# Side-chain changes in a minibinder against a thiamine phosphate synthase/TenI domain protein

The starting design is a 65-residue minibinder that lays a strand and a helix against a thiamine phosphate synthase/TenI domain-containing protein from Gammaproteobacteria. None of these binders has been made or tested, so structures and binding effects alike are predictions.

Target sequence: MLGRQAIIGATCHSQLPLAEQAAKEGASYVAFGRFFNSTTKPGAPAASLELLDQARASLHLPICVIGGITLDNAAPLVNHGADLLAVVHGLFGAESAEEVTRRARAFNALFNS

Starting design: MSIRELFIRVARRLGGDNYEELPSDDPNEVRVRVITFDGFEMRMSARENPDGSYDVMATFGPYRQ

Folding the sequences together gives this model.
């Protein structure tokens, strides 16, 4: 129960200093989020493309991005230096293995720039 | 179909036999890694919660040797 929060707790939200500290503590990657709302609820501080630019300049670890990622919104994250996309509903909200597979191919193709 | 079977089916469609189930210390977690035909790495994970629901996630990125 609590162990899942510890793994997600290695994520750095929208705060570069947390990512820098995680790197010093030996993290294998750093994760930023939440970039997009998965509902119509606005207002929470969101990770930004500027955060990715800053993190890319200062960190030597893989940068993972998470939070509301879909095929419609993922390309800018890759273009701004995300090394990994972490996707939940944008992939597994699909109703069949065929559609999950199709979405997975499309996410991979974003890295074909 | 179980979540494990879903992950393996998706992995086989993306990369054929070039997938593996990754070890986990949590018996309620399943993790599958696939290297796709196009040279990308995808990882899928699911952890079953006490109420029977699943926390699922996938990560996508270029394959790194």
């Amino acid at each position: 129960m609590l162990g899942r929060q510890a793994i997600i707790g290695a994520t750095c939200h929208s705060q570069l200093p947390l990512a820098e500290q995680a790197a010093k503590e030996g993290a294998s990657y750093v994760a930023f989020g939440r970039f997009f709302n998965s509902t119509t609820k606005p207002g929470a501080p969101a990770a930004s493309l500027e955060l990715l630019d800053q993190a890319r300049a200062s960190l030597h670890l893989p940068i993972c991005v998470i939070g509301g990622i879909t095929l419609d919104n993922a390309a800018p994250l890759v273009n701004h230096g995300a090394d990994l996309l972490a996707v939940v509903h944008g992939l597994f909200g699909a109703e069949s293995a065929e559609e999950v597979t199709r979405r997975a191919r499309a996410f991979n193709a974003l890295f074909n720039s | 179909m179980s979540i494990r079977e879903l992950f393996i089916r998706v992995a086989r469609r993306l990369g054929g036999d070039n997938y593996e189930e990754l070890p986990s210390d949590d018996p309620n977690e399943v993790r599958v890694r696939v290297i796709t035909f196009d040279g990308f790495e995808m990882r899928m994970s699911a952890r079953e919660n006490p109420d029977g629901s699943y926390d699922v996630m996938a990560t996508f990125g270029p394959y790194r040797q």

The binder's fourth strand pairs with a target strand, with backbone hydrogen bonds from A58 to target V87 and from F60 to target L85. The binder's helix rests on the target helix running through A97, T101 and A104. Binder F7, M44, V56 and A58 gather around target F92, while binder R64 forms a salt bridge with target D83.

## L14K

L14, on the binder's helix, lies against target T101 and A104. Changing it to lysine is predicted to weaken binding greatly. The mutant has no reliable modelled placement, so its contacts cannot be read. A likely explanation is that a charged group is costly to bury where leucine offers a nonpolar surface between the helices.

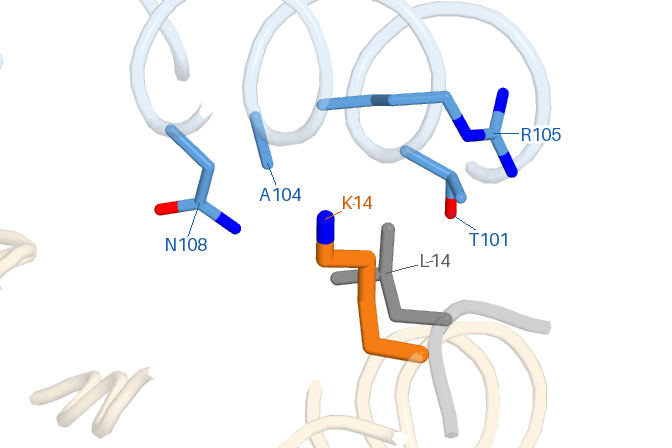
L14K beside target T101, A104, R105 and N108, with the old side chain gray, the new one orange and target residues blue. Here and below, any dashes link polar atoms that lie close in one sampled model; the discussion ignores those that don't recur across predictions.

## F60R

Binder F60 reaches from the fourth strand into a pocket lined by target L85, V87, L91, A104 and F107. With arginine here, predicted affinity falls far below that of the starting design. No dependable bound arrangement emerges. The lining is entirely nonpolar and probably offers nothing to repay stripping water from arginine's charge.

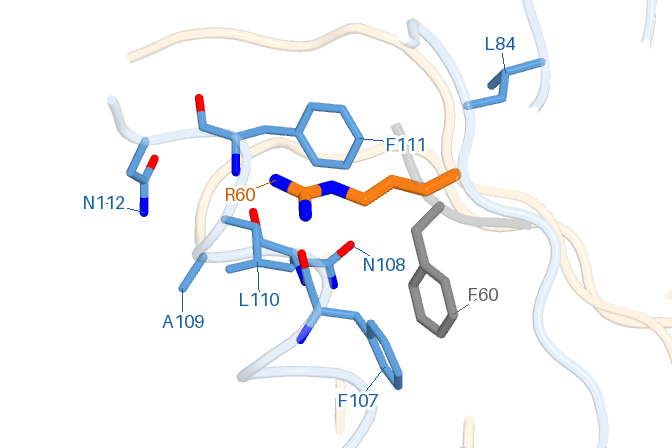
F60R laid onto the earlier design's pose, near target L84, F107, N108 and F111.

## M57F

M57, also on the binder's fourth strand, touches target A86 and V88. With M57F, the modelled complex seems more loosely bound. The ring keeps V88 but loses A86, and the binder shifts, parting its F40 from target F111 and its R64 from target D83. A rigid ring may be unable to settle where flexible methionine does.

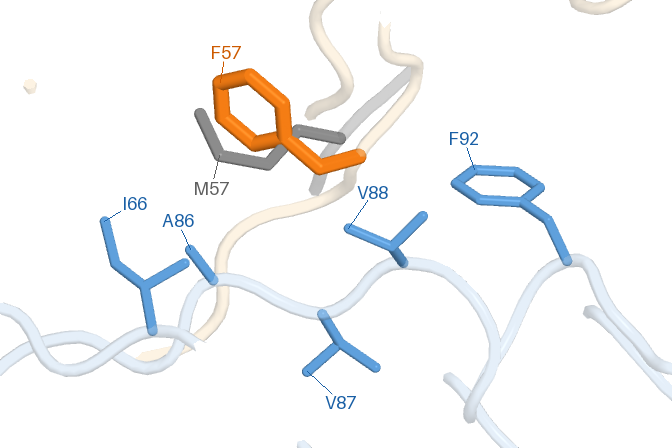
M57F with target I66, A86, V87, V88 and F92.

## V56E

The neighboring binder residue, V56, leans on target F92. V56E yields a binder expected to grip the target about as firmly as the starting design. Glutamate still touches F92, perhaps using its nonpolar stem while its charged tip stays in water. The mutation is not carried forward.

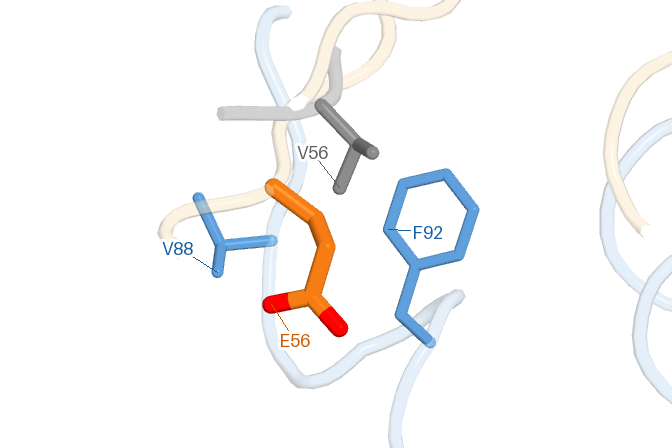
V56E with target V88 and F92.

## F40Y

F40, on the binder's third strand, covers target N108, F111 and N112. Changing it to tyrosine has essentially no effect on predicted binding. The ring still meets N108 and F111, and the residue now hydrogen-bonds to N112, while the salt bridge from binder R64 to target D83 disappears. These changes may cancel, or each may be worth little. Phenylalanine stays.

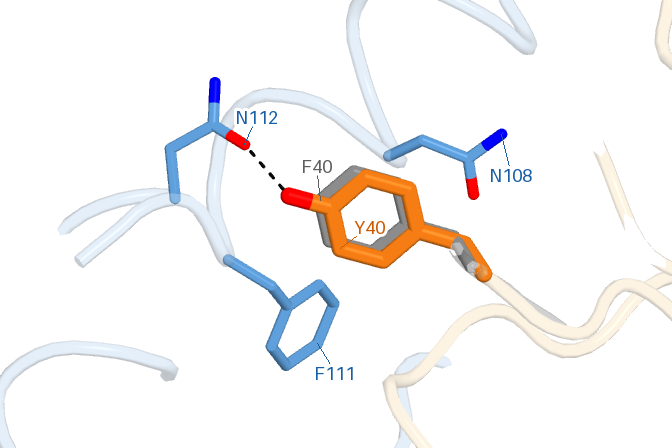
F40Y with target N108, F111 and N112.

## R47M

Binder R47 lies farther along the third strand and has no lasting contact with the target. For the R47M mutant, computed affinity stays about level. Methionine finds no partner on the target either, which probably explains why removing the charge matters so little. Arginine is retained.

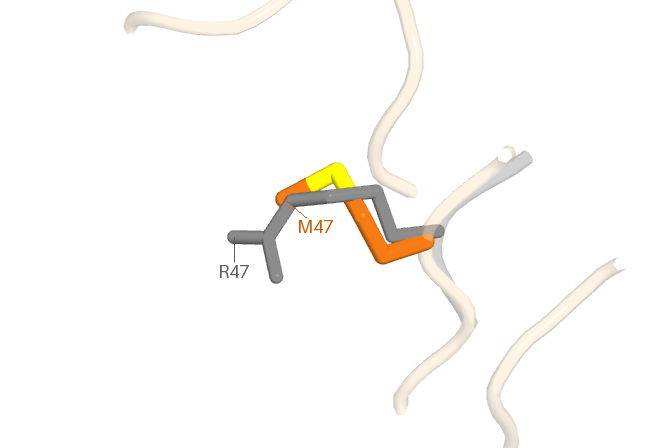
R47M, with the old binder laid onto the new pose and no target residue close enough to draw.

## F60Y

This mutation adds a hydroxyl to binder F60, the ring seated among target L85, V87, L91, A104 and F107. With F60Y, the predicted complex seems far more loosely bound, and the binder cannot be placed with confidence. Taken with F60R, this suggests a snug, oily pocket that tolerates extra length and polarity poorly, even when the aromatic ring is preserved.

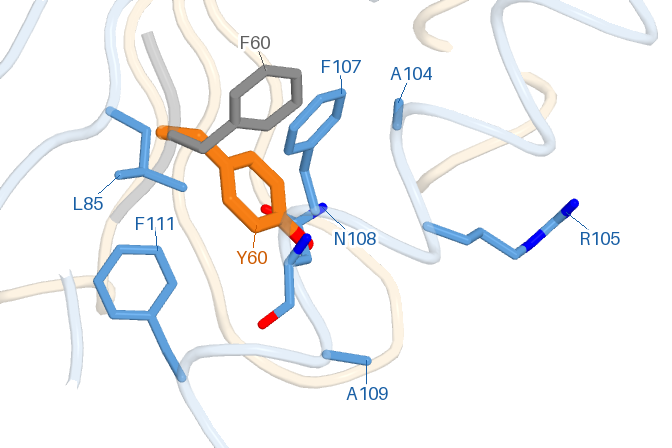
F60Y laid onto the earlier design's pose, near target L85, A104, F107 and N108.

## R9Y

R9, on the binder's helix, touches target A97. R9Y yields a binder predicted to grip the target much more firmly than the starting design, and it becomes the best design so far.

Tyrosine keeps the A97 contact, and its neighbors rearrange. Binder M1 gains target A97, and binder L6 gains target F92. Binder V10 lets go of target A97, while binder L14 trades target T101 and A104 for R105. A flat ring may cover the small alanine better than a mobile, charged chain does, and part of the benefit may come from the resettled helix.

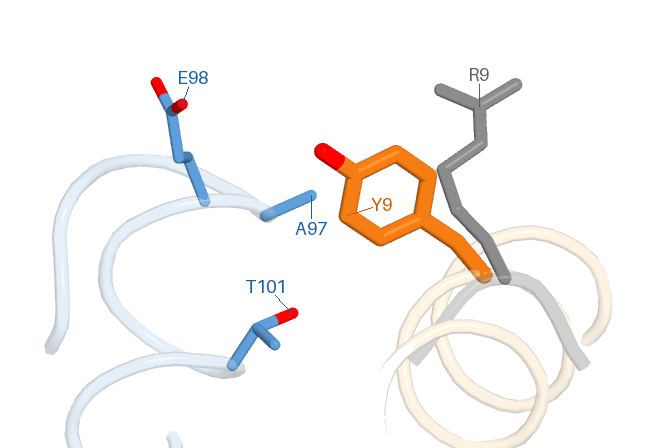
R9Y with target A97, E98 and T101.

## E48R

With Y9 now in place, this mutation reverses the charge of binder E48, a third-strand residue that does not steadily engage the target. E48R has no appreciable effect on predicted binding. Arginine also stays out of the interface, so the target seems indifferent to charge here. Glutamate is kept.

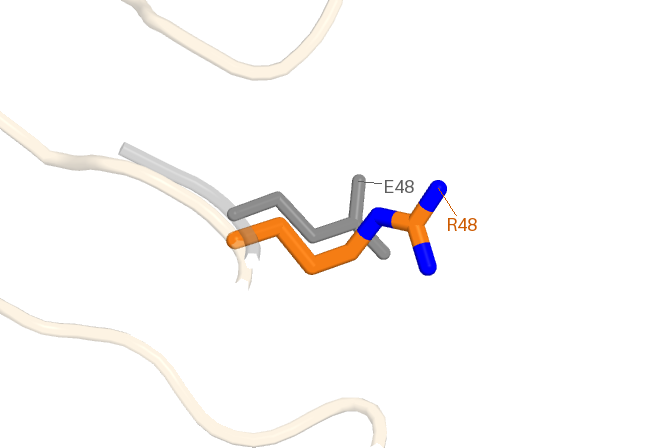
E48R, with no target residue near enough to draw.

## V10M

In the best design so far, V10 on the binder's helix sits against target V100. For the V10M mutant, predicted affinity falls. Methionine reaches target T101 as well as V100, but binder M1 loses target A97 and binder L6 loses target F92. The longer side chain may prop the start of the helix away, so a local gain in contact comes at a cost elsewhere.

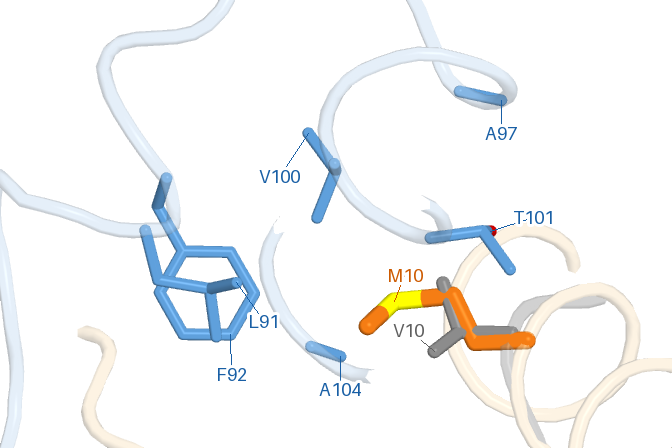
V10M among target F92, A97, V100 and T101.

## G39L

Binder G39, next to F40 on the third strand, makes no persistent target contact. With G39L, the modelled complex seems more tightly bound, making R9Y+G39L the best design so far.

Leucine has no steady hold on the target either, although binder L14 regains target A104. The contacts do not fully explain the result. Replacing flexible glycine might steady this part of the binder's fold.

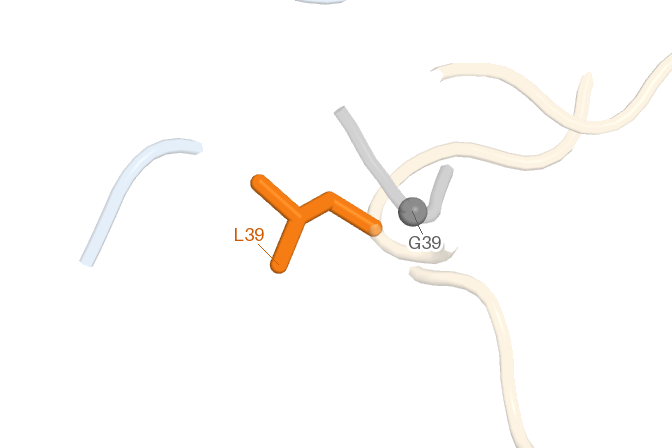
G39L, with no target residue within drawing range.

## A58L

Binder A58 hydrogen-bonds through its backbone to target V87 and touches target F92. A58L yields a binder expected to grip far less firmly than the best design so far. The backbone bond survives, but both this residue and binder M44 lose target F92. Binder Y9 also loses a contact it has by now with target E98. Leucine is probably too bulky for a space that suits a methyl group.

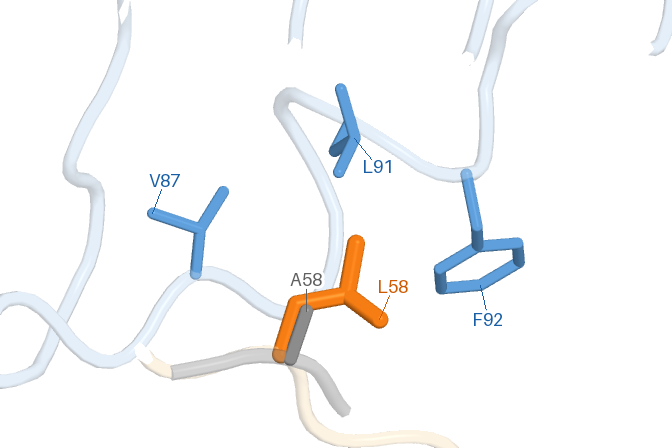
A58L with target V87, L91 and F92.

## R13M

R13, on the binder's helix, rests on target T101 and makes a backbone hydrogen bond to target R105. R13M leaves predicted binding about unchanged. Methionine preserves both interactions, suggesting that the backbone and the nonpolar stem of the side chain matter more here than the charge. The design keeps arginine.

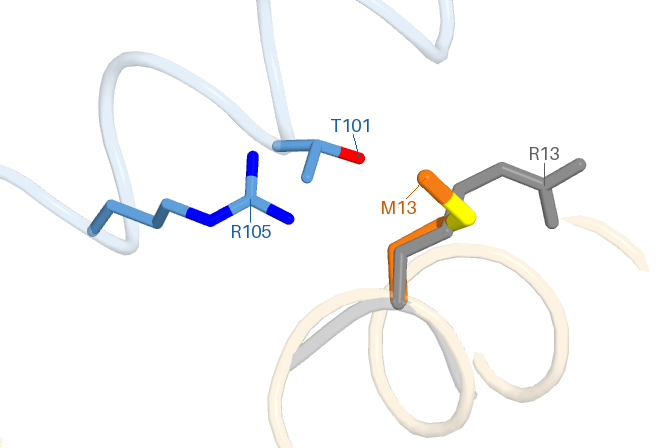
R13M with target T101 and R105.

## G61V

G61, on the binder's fourth strand, only grazes target D83, L84 and F111. For the G61V mutant, computed affinity falls steeply. Valine brushes L84 alone. Binder T59 moves from target A86 to L84, binder P62 picks up target D83, and binder L6 loses target F92. Glycine's lack of a side chain, or its backbone freedom, probably lets the strand lie in a way that branched valine cannot.

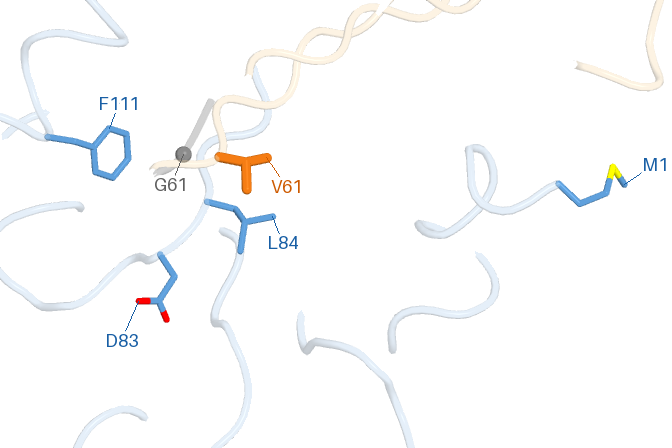
G61V with target M1, D83, L84 and F111.

## P62F

The next binder residue, P62, lies against target F111. With P62F, the predicted complex seems much more loosely bound. Phenylalanine gains a backbone hydrogen bond with target D83 but gives up F111, and binder L6 loses target F92. Proline's compact ring and restricted backbone may shape this end of the strand in a way the new bond cannot replace.

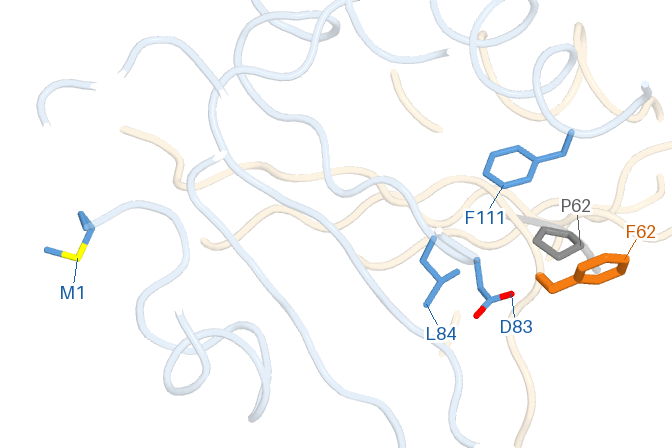
P62F with target M1, D83, L84 and F111.

## F40M

Here methionine replaces the ring of binder F40, which spans target N108, F111 and N112. The resulting binder is predicted to grip less firmly than the best design so far. Methionine keeps N108 and F111 but misses N112. Elsewhere, binder F60 gains contact with target L85, and binder L14 loses target A104. Since tyrosine is tolerated at position 40, a broad aromatic face seems to be what suits this patch.

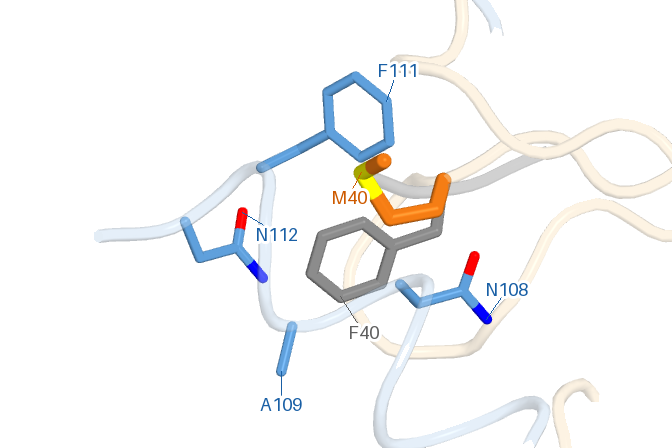
F40M with target N108, A109, F111 and N112.

## T36Y

T36, on the binder's second strand, only just reaches target N108. T36Y greatly weakens predicted binding. Yet tyrosine both presses on N108 and hydrogen-bonds to it, and binder F60 gains that same target residue, while binder L6 loses target F92. The local contacts do not explain so large a drop. Possibly the bigger side chain disturbs how the whole binder sits.

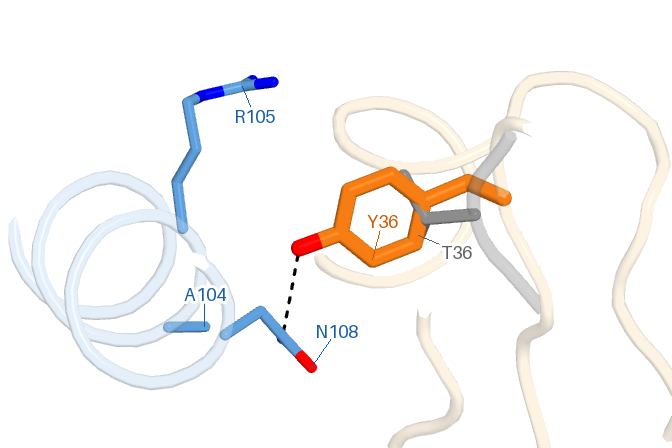
T36Y with target A104, R105 and N108.

## The best design overall

R9Y+G39L ranks highest in this series. It is predicted to bind far better than the starting design, and its interface is modelled with confidence.

Final sequence: MSIRELFIYVARRLGGDNYEELPSDDPNEVRVRVITFDLFEMRMSARENPDGSYDVMATFGPYRQ

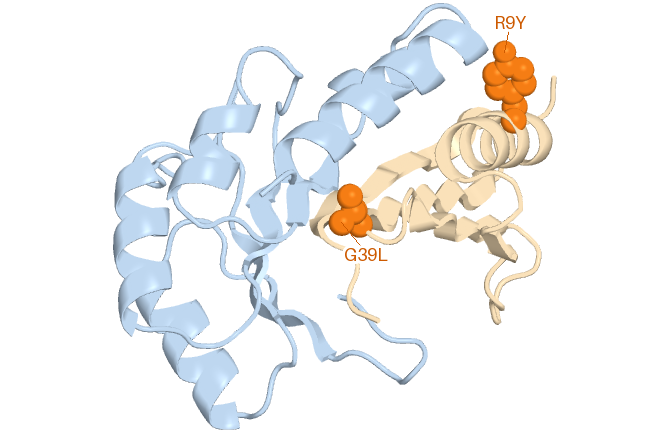
The whole final complex, with the target pale blue, the binder pale orange and the side chains changed by R9Y+G39L as orange spheres.

## What this target wants from a binder

The predictions favor a binder strand paired with target L85 and V87, with phenylalanine at binder position 60 filling the nonpolar pocket beside them. Along that strand they prefer flexible methionine at 57, small alanine at 58, glycine at 61 and proline at 62. Target F92 is best left surrounded by binder L6, F7, M44, V56 and A58, although position 56 also accepts glutamate.

On the binder's helix, they favor tyrosine at 9 over target A97 and E98, compact valine at 10 and nonpolar leucine at 14, with either arginine or methionine at 13. On the third strand, they favor an aromatic ring at 40 against target N108, F111 and N112, and leucine over glycine at 39, apparently for an indirect reason. Charge at binder positions 47 and 48 seems to matter little.

The changes to avoid, by these predictions, are a charge at binder position 14, a longer polar side chain at 60, and added bulk at 10, 36, 57, 58, 61 or 62. None of the new hydrogen bonds, at 36, 40 or 62, comes with better predicted binding, so a new contact should be weighed against the packing lost across the rest of the interface.